Scientist: What surface of the target does this nanobody cover?

Colleague: An exposed strand and the neighboring helices of an AraC family transcriptional regulator from Pseudomonadota. All the structures and outcomes we discuss are computed predictions, plausible but unconfirmed by measurement.

Scientist: The target sequence is: MIPGGRCAVLRVVGNTDNLEPAALYLYRDWLPASGEEVRDFPLYCQRLAFLPEVPEHEAIAELFLPLK

The starting binder is: QVQLVESGGGVVQPGRSLRLSCAASGSTSSIYSMGWYRQAPGKQRELVASIIVITGSTNYADSVKGRFTISRDNSKNTMYLQMNSLKPEDTAVYYCYALAVVVTDPDGDPDPEYWGQGTQVTVSS

Predicted complex (target, then binder):
């Protein structure tokens, strides 16, 4: 269950290997430029569409970074 | 807010090429990836190609690998789709899309996707 409050949300399409670079982008690139502060709750992922329902290149996941 | 405008669609004969463009404007610094979907009449929208802005990493549908090339000019915030060796089954409306980081409000429903209005590509003799 997602705790209430603001999150930075990023949708990632394609191979699951794309998830780690996207998570790194949020912490390393997006967050410092955003002026935001993270909450004491870790980044989490939800898979929205994946095999066998969709081909791997159409797989969809979302990353959520909880913010203060 | 991000706005996307496609161009470059048209009617061509099989075996020919087209180059689609997608110009992004607005809050473009928040864009993580861009890409192309297409939808043929009576079919579901399918992913054609995508590119991750910061890394340049690309992703293609199997049906277009080796024929289509996605690229991006960071200085112009413009993405391109070079479509070579076009086939009648490539006929569709092609939509530019972008995925951006979105900060949600409490109780909000995040929608990190931005879409253009589409450009028609018709491959027919």
């Amino acid at each position: 269950m997602i705790p209430g409050g603001r999150c930075a949300v990023l949708r990632v399409v394609g191979n699951t290997d794309n998830l780690e670079p996207a998570a790194l982008y949020l912490y390393r690139d997006w967050l410092p430029a955003s002026g935001e502060e993270v909450r004491d709750f870790p980044l989490y992922c939800q898979r929205l569409a994946f095999l066998p329902e969709v081909p791997e290149h159409e797989a969809i996941a979302e990353l959520f970074l909880p913010l203060k | 807010q991000v706005q996307l405008v496609e161009s470059g669609g048209g009617v061509v004969q099989p075996g020919r090429s087209l180059r689609l463009s997608c110009a992004a404007s607005g809050s473009t610094s928040s864009i993580y990836s861009m890409g192309w979907y297409r939808q043929a009449p009576g079919k579901q929208r399918e992913l054609v190609a995508s590119i991750i802005v910061i890394t340049g990493s690309t992703n293609y549908a199997d049906s277009v690998k080796g024929r289509f090339t996605i690229s991006r000019d960071n200085s112009k915030n413009t993405m391109y789709l070079q479509m070579n060796s076009l086939k009648p089954e490539d006929t569709a409306v092609y939509y530019c899309y972008a995925l951006a980081v979105v900060v949600t409000d409490p109780d909000g429903d995040p929608d990190p996707e931005y879409w253009g209005q589409g450009t028609q590509v018709t491959v027919s003799s």

Numbering runs sequentially along each chain, without an antibody scheme. In the binder's CDR3 loop, Pro112 rests against the target's Arg11. Verdict on proline 112 to alanine?

Colleague: Neutral, by prediction. Ala112 keeps no steady contact, so the ring's packing seems dispensable. The starting design remains the running best, which only an improved mutant replaces.

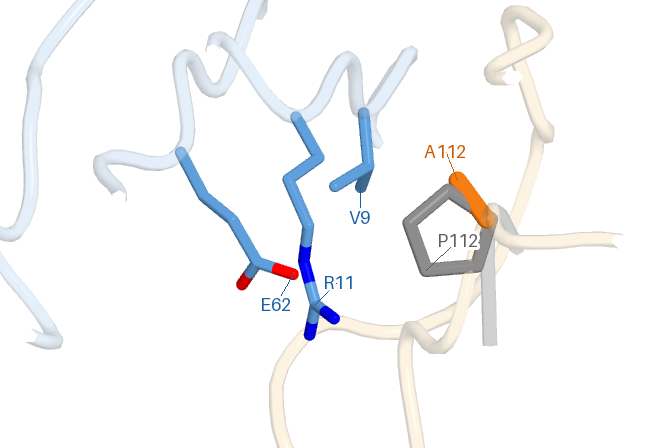
Proline 112 to alanine, with the old side chain gray, the new one orange, and target Val9, Arg11 and Glu62 blue. Each close-up shows one of several predicted models, with close polar atoms joined by dashes; only those that persist from model to model count as bonds in the text.

Scientist: Framework Asn59 hydrogen-bonds to the backbone of target His57, and CDR3's Val101 nestles among target Ala8, Leu10, Leu26 and Trp30. What would you anticipate from asparagine 59 to tyrosine with valine 101 to lysine?

Colleague: A large decline in predicted binding. The mutant cannot be placed reliably on the target. Burying lysine's charge in a hydrophobic pocket is a plausible cause, though either substitution could contribute.

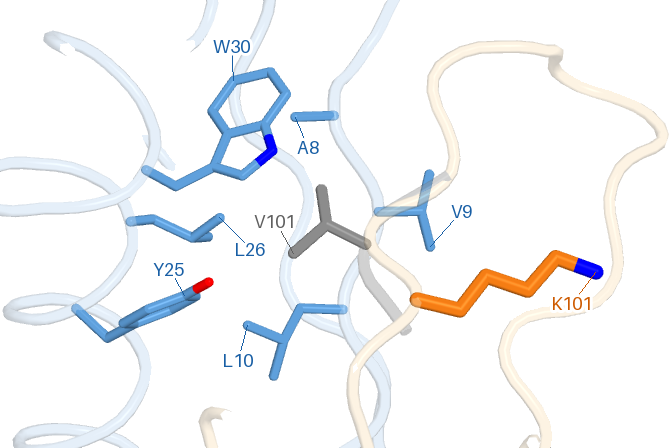
Valine 101 to lysine, with target Ala8, Leu10, Leu26 and Trp30.

Scientist: CDR1's Ser29 grazes target Tyr25, and binder Asn59 has that bond to target His57. Briefly: serine 29 to glycine, asparagine 59 to lysine, and binding?

Colleague: No real effect expected. Gly29 still grazes Tyr25, Lys59 only brushes target Asn18, and binder Pro106 meets target Phe64. The bond to His57 appears expendable.

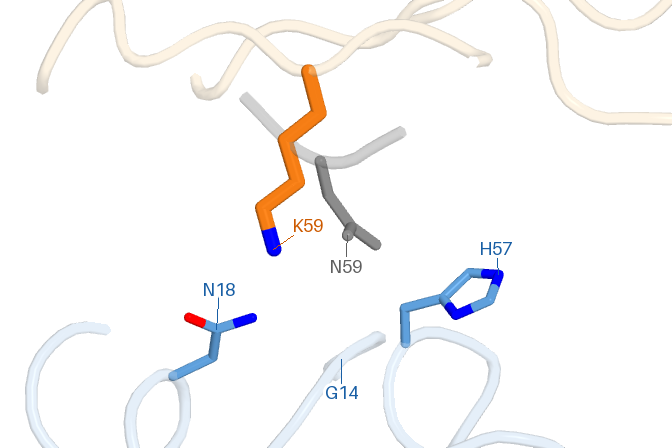
Asparagine 59 to lysine, with target Gly14, Asn18 and His57.

Scientist: CDR1's Tyr32 lies against target Leu10, Ala22 and Tyr25, hydrogen-bonding to Ala22's backbone. Verdict on tyrosine 32 to leucine?

Colleague: Detrimental, as modelled. Leucine keeps those neighbors but loses the bond, while binder Ile52 and Thr55 reach target Asn18 and Pro21, respectively. It probably covers the helix less well than a broad ring does.

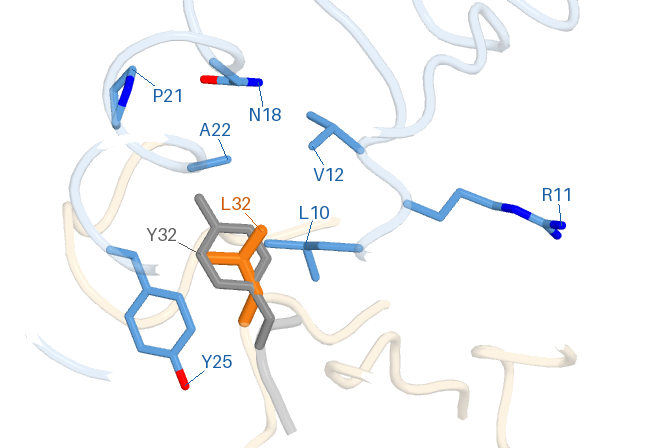
Tyrosine 32 to leucine, with target Leu10, Ala22 and Tyr25.

Scientist: Next door, binder Ile31 only skims target Tyr25. If you tried isoleucine 31 to threonine, what would you expect?

Colleague: Essentially no change in predicted binding. Threonine skims Tyr25 too, suggesting that hydrophobicity matters little at this edge.

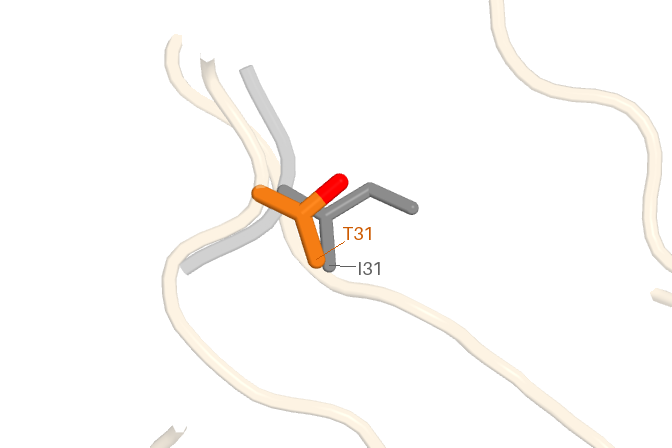
Isoleucine 31 to threonine, with no target residue close enough to draw.

Scientist: Tyr97, at the base of CDR3, hardly reaches target Val13. Briefly: tyrosine 97 to phenylalanine and binding?

Colleague: No appreciable effect is predicted. Phe97 has no steady target contact, so the missing hydroxyl probably offers little.

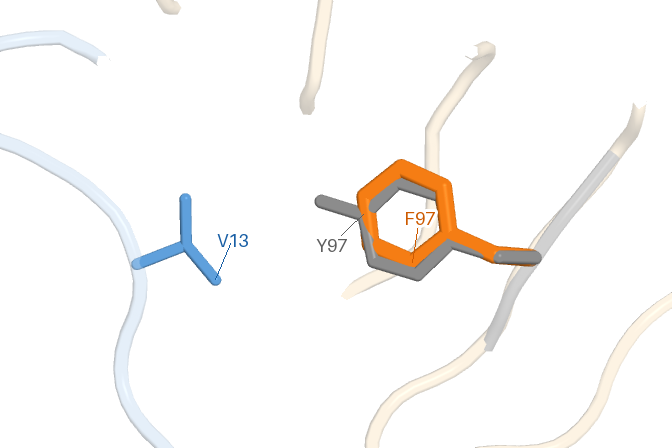
Tyrosine 97 to phenylalanine, with target Val13.

Scientist: Binder Ala100 brushes target Val9 and Leu10, beside binder Val101 in its pocket. Verdict on alanine 100 to isoleucine with valine 101 to tyrosine?

Colleague: Strongly detrimental in the prediction, with no trustworthy bound arrangement. Both side chains grow, so crowding is a reasonable guess, but neither can be blamed alone.

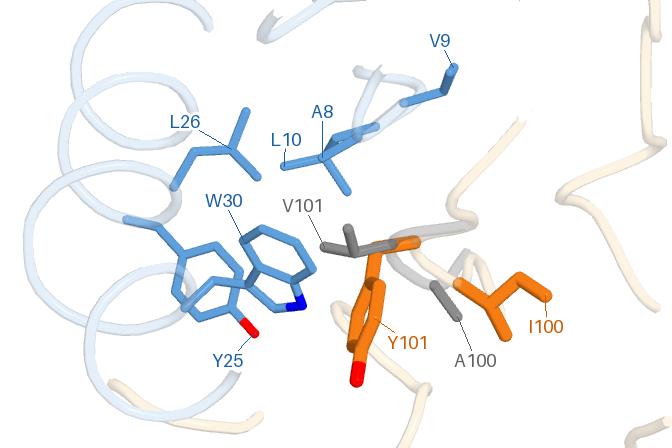
Valine 101 to tyrosine and alanine 100 to isoleucine, with target Val9, Leu10, Leu26 and Trp30.

Scientist: CDR1's Ser30 grazes target Tyr25, and CDR3's Leu99 leans on target Arg11. What would you anticipate from serine 30 to arginine with leucine 99 to proline?

Colleague: A predicted decline. Arg30's backbone hydrogen-bonds to Tyr25, while Pro99 scarcely reaches target Leu10 and Arg11. Binder Tyr32 gains contacts with target Asn18 and Pro21, suggesting a shifted fit. Proline may distort CDR3, though its effect isn't isolated.

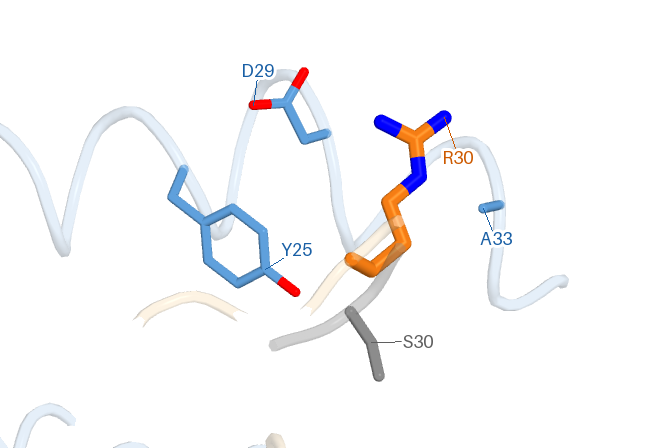
Serine 30 to arginine, with the old binder laid onto the new pose, beside target Tyr25, Asp29 and Ala33.

Scientist: Binder Tyr32 covers the helix around target Ala22, and CDR3's Val103 touches target Arg6, Trp30 and Leu67. Briefly: tyrosine 32 to tryptophan, valine 103 to leucine, and binding?

Colleague: Much the same, as computed. Trp32 loses the hydrogen bond but keeps the packing and adds target Pro21. Leu103 sits against target Ala8 and Trp30. A large ring at 32 may matter more than the bond, unless the substitutions offset each other.

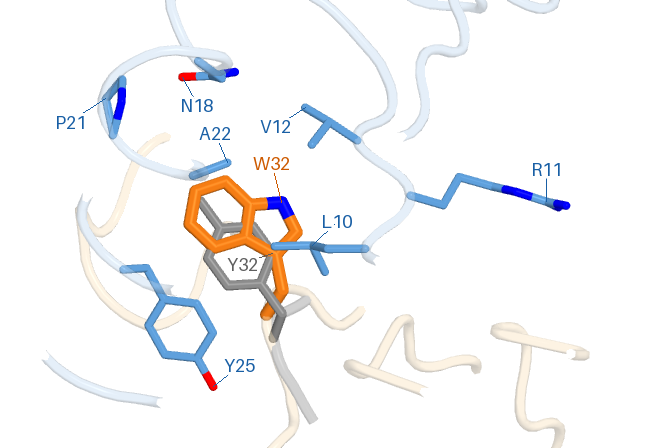
Tyrosine 32 to tryptophan, with target Leu10, Pro21, Ala22 and Tyr25.

Scientist: CDR3's Pro110 rests on target Val9. Verdict on proline 110 to isoleucine?

Colleague: Predicted to be neutral. Ile110 touches target Val9 and Phe64, while binder Glu113 stops packing against target Arg11. The gain and loss may cancel.

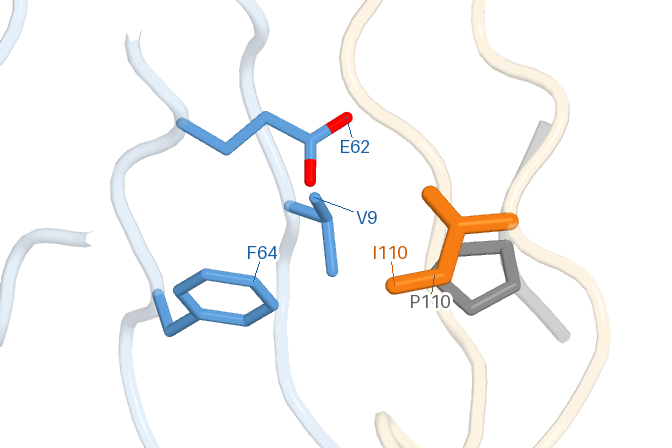
Proline 110 to isoleucine, with target Val9, Glu62 and Phe64.

Scientist: Binder Ser30 skims target Tyr25, and CDR3's Thr104 pairs backbone to backbone with target Cys7. What would you expect from serine 30 to alanine with threonine 104 to isoleucine?

Colleague: Essentially unchanged modelled binding. Both contacts persist, and Ile104 adds packing against target Val9 as binder Pro110 loses it. That looks like an even trade.

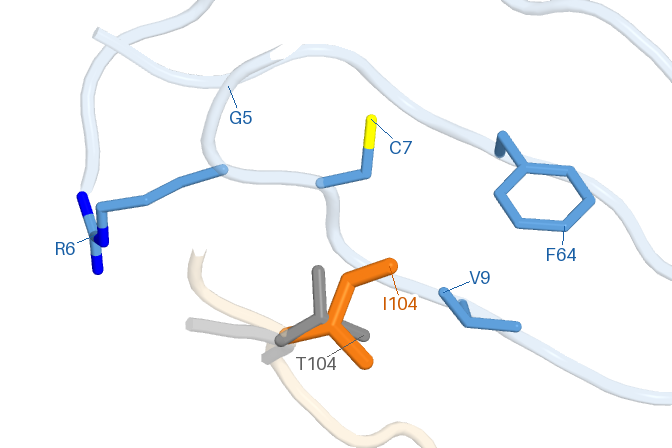
Threonine 104 to isoleucine, with target Cys7, Val9 and Phe64.

Scientist: Binder Leu99 leans on target Arg11, and binder Ala100 brushes target Val9 and Leu10. Briefly: leucine 99 to asparagine, alanine 100 to valine, and binding?

Colleague: The pair improves predicted binding, and this mutant becomes the running best. Asn99 only grazes target Arg11 and Val13, Val100 keeps alanine's light contacts, and binder Pro106 meets target Phe64. These contacts don't readily explain the gain. Valine might favor an extended backbone, but the credit belongs to the pair.

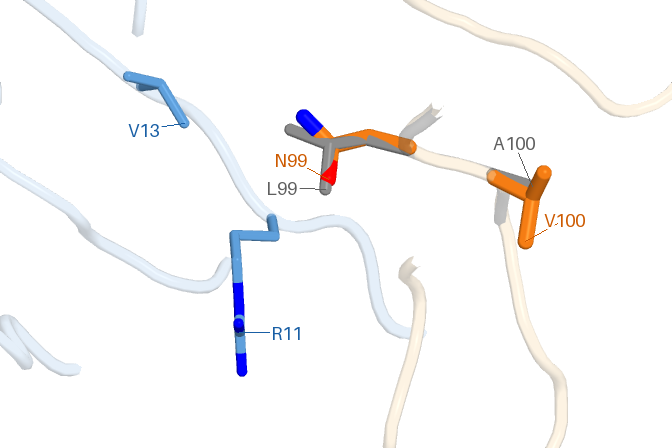
Leucine 99 to asparagine and alanine 100 to valine, with target Arg11 and Val13.

Scientist: Binder Tyr32 still touches target Leu10, Ala22 and Tyr25, and CDR3's Glu113 forms a salt bridge with target Arg11. Verdict on tyrosine 32 to valine with glutamate 113 to tryptophan?

Colleague: Detrimental, by prediction. Val32 loses Ala22 altogether, and Trp113 lies against target Arg11 and Val13 without a salt bridge. Either poorer helix coverage or the loss of arginine's polar partner could be responsible.

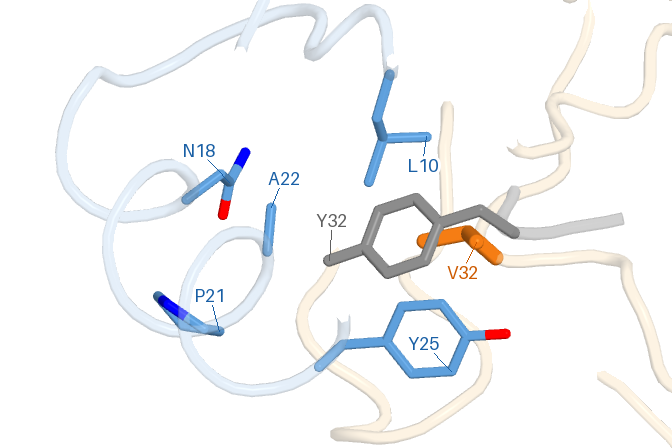
Tyrosine 32 to valine, with target Leu10, Ala22 and Tyr25.

Scientist: CDR3's Val102 shares a backbone hydrogen bond with target Val9. If you tried valine 102 to glutamate, what would you anticipate?

Colleague: Essentially no predicted change. The bond survives, presumably because it needs no particular side chain. Binder Asp105 gains contact with target Gly5, while binder Val101 loses target Leu10.

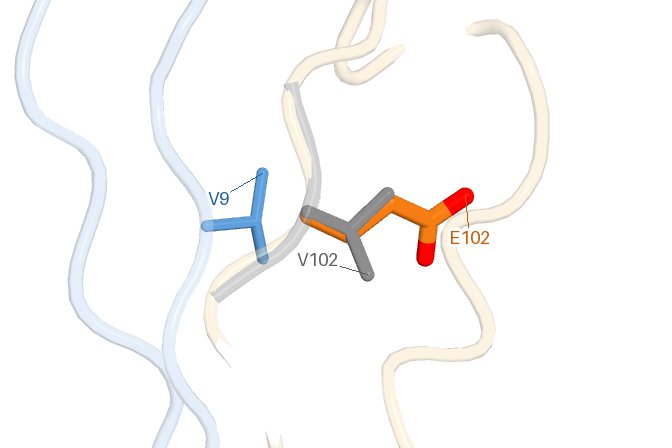
Valine 102 to glutamate, with target Val9.

Scientist: Back to binder Tyr32, with its packing and its bond to target Ala22. Briefly: tyrosine 32 to glutamine and binding?

Colleague: It impairs computed binding. Gln32 touches target Leu10 and Tyr25 but loses Ala22. A flexible polar chain apparently cannot stand in for an aromatic face, which fits the leucine, valine and tryptophan mutants.

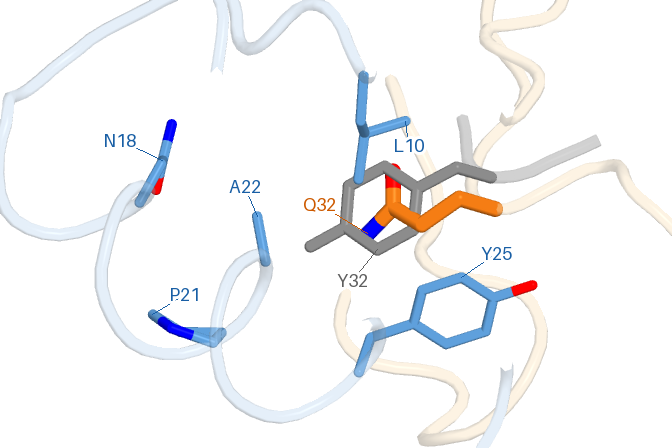
Tyrosine 32 to glutamine, with target Leu10, Ala22 and Tyr25.

Scientist: Binder Asn59 bonds to target His57, and binder Val101 sits among target Ala8, Leu10, Leu26 and Trp30. Verdict on asparagine 59 to tyrosine with valine 101 to tryptophan?

Colleague: Severely detrimental, as modelled, and no dependable complex emerges. Tryptophan is probably too big for the pocket. Each mutant so far that enlarges Val101 fares far worse, though always with a second substitution, and Tyr59 could share the blame here.

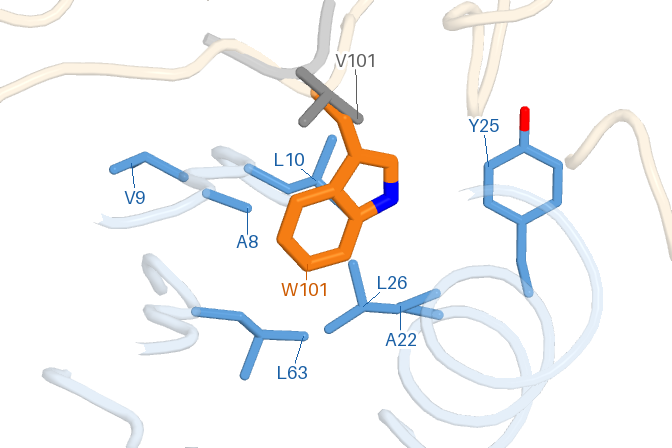
Valine 101 to tryptophan, with target Ala8, Leu10, Tyr25 and Leu26.

Scientist: Binder Glu113 lies against target Arg11 and pairs with its charge. What would you expect from glutamate 113 to threonine?

Colleague: A predicted improvement, carried into the running best. Thr113 hydrogen-bonds to Arg11, binder Asp111 takes over the salt bridge, and binder Asn99 settles against the same arginine. Binder Asp105 also meets target Gly5. The shorter side chain may let more of the loop gather around Arg11.

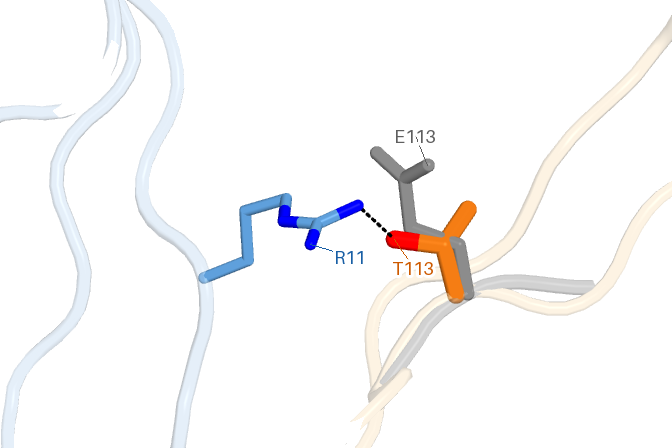
Glutamate 113 to threonine, with target Arg11.

Scientist: Binder Thr104 pairs with the backbone of target Cys7, and binder Asp105 now touches target Gly5. Briefly: threonine 104 to arginine, aspartate 105 to glycine, and binding?

Colleague: They improve it, by prediction, and both join the running best. Arg104 keeps the backbone bond, lies along target Val9 and forms a salt bridge with target Glu62, despite the like charge of target Arg11 nearby. Gly105 only skims target Gly5 and Arg6, and binder Ile54 and Pro106 lose some packing. A long positive side chain, a more flexible turn, or both may help.

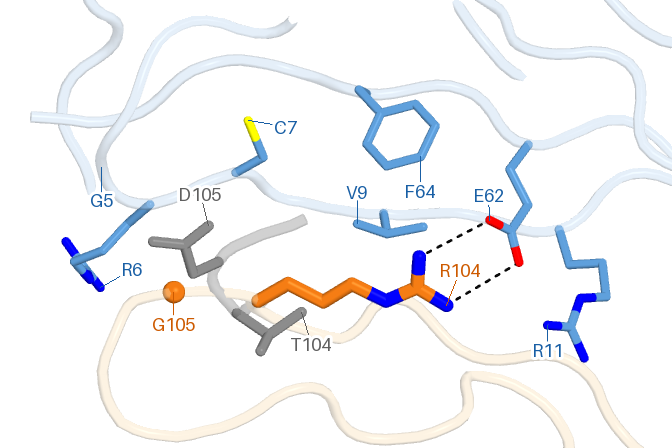
Threonine 104 to arginine and aspartate 105 to glycine, with target Gly5, Cys7, Val9, Arg11 and Glu62.

Scientist: Binder Arg104 now engages target Cys7, Val9 and Glu62. Verdict on arginine 104 to lysine?

Colleague: Neutral, as computed. Lys104 keeps the backbone bond and the Val9 contact, but neither bridges to Glu62 nor crowds target Arg11's charge. The salt bridge may be dispensable, or its loss offset by reduced repulsion.

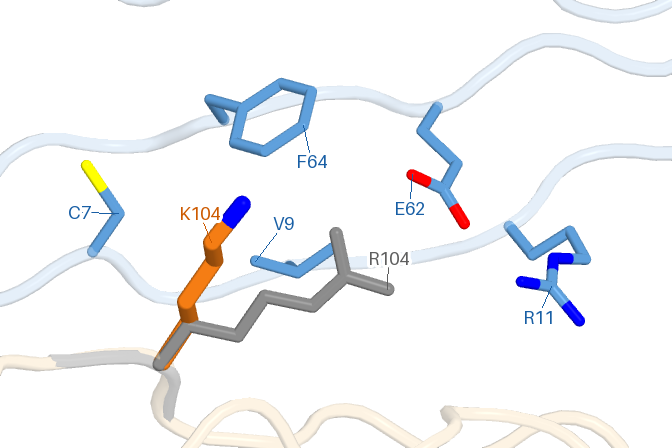
Arginine 104 to lysine, with target Cys7, Val9, Arg11 and Glu62.

Scientist: Which design comes out best overall?

Colleague: The one combining leucine 99 to asparagine, alanine 100 to valine, threonine 104 to arginine, aspartate 105 to glycine and glutamate 113 to threonine, all in CDR3. It is predicted to be far better than the start, with a confidently modelled interface.

Its sequence is: QVQLVESGGGVVQPGRSLRLSCAASGSTSSIYSMGWYRQAPGKQRELVASIIVITGSTNYADSVKGRFTISRDNSKNTMYLQMNSLKPEDTAVYYCYANVVVVRGPDGDPDPTYWGQGTQVTVSS

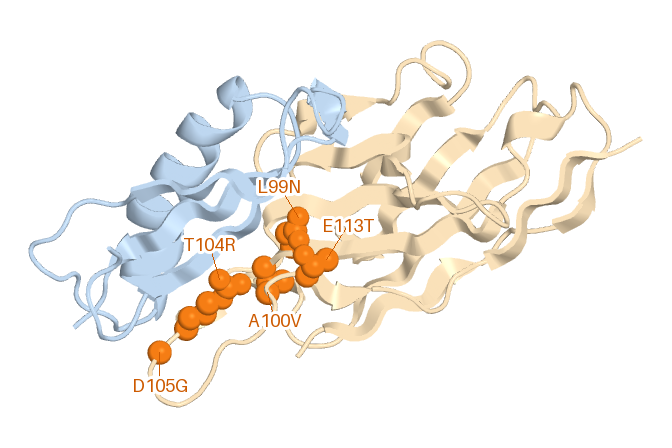
The whole final complex, with the target pale blue, the binder pale orange, and side chains that differ from the start as orange spheres.

Scientist: So what does this target want from a binder?

Colleague: The predictions favor a CDR3 whose backbone at 102 and 104 pairs with target Val9 and Cys7. Beside that pairing, they favor a small hydrophobic valine at binder 101 for the pocket around target Leu10, Leu26 and Trp30, an aliphatic side chain at binder 103, and a large aromatic at binder 32 against the helix.

Around target Arg11, they favor polar partners, with binder Thr113 offering a hydrogen bond and Asp111 the negative charge. They also favor two binder pairs: Asn99 with Val100, and arginine or lysine at 104 with Gly105. They argue against bulk or charge at 101, giving up the ring at 32 and, less certainly, proline at 99.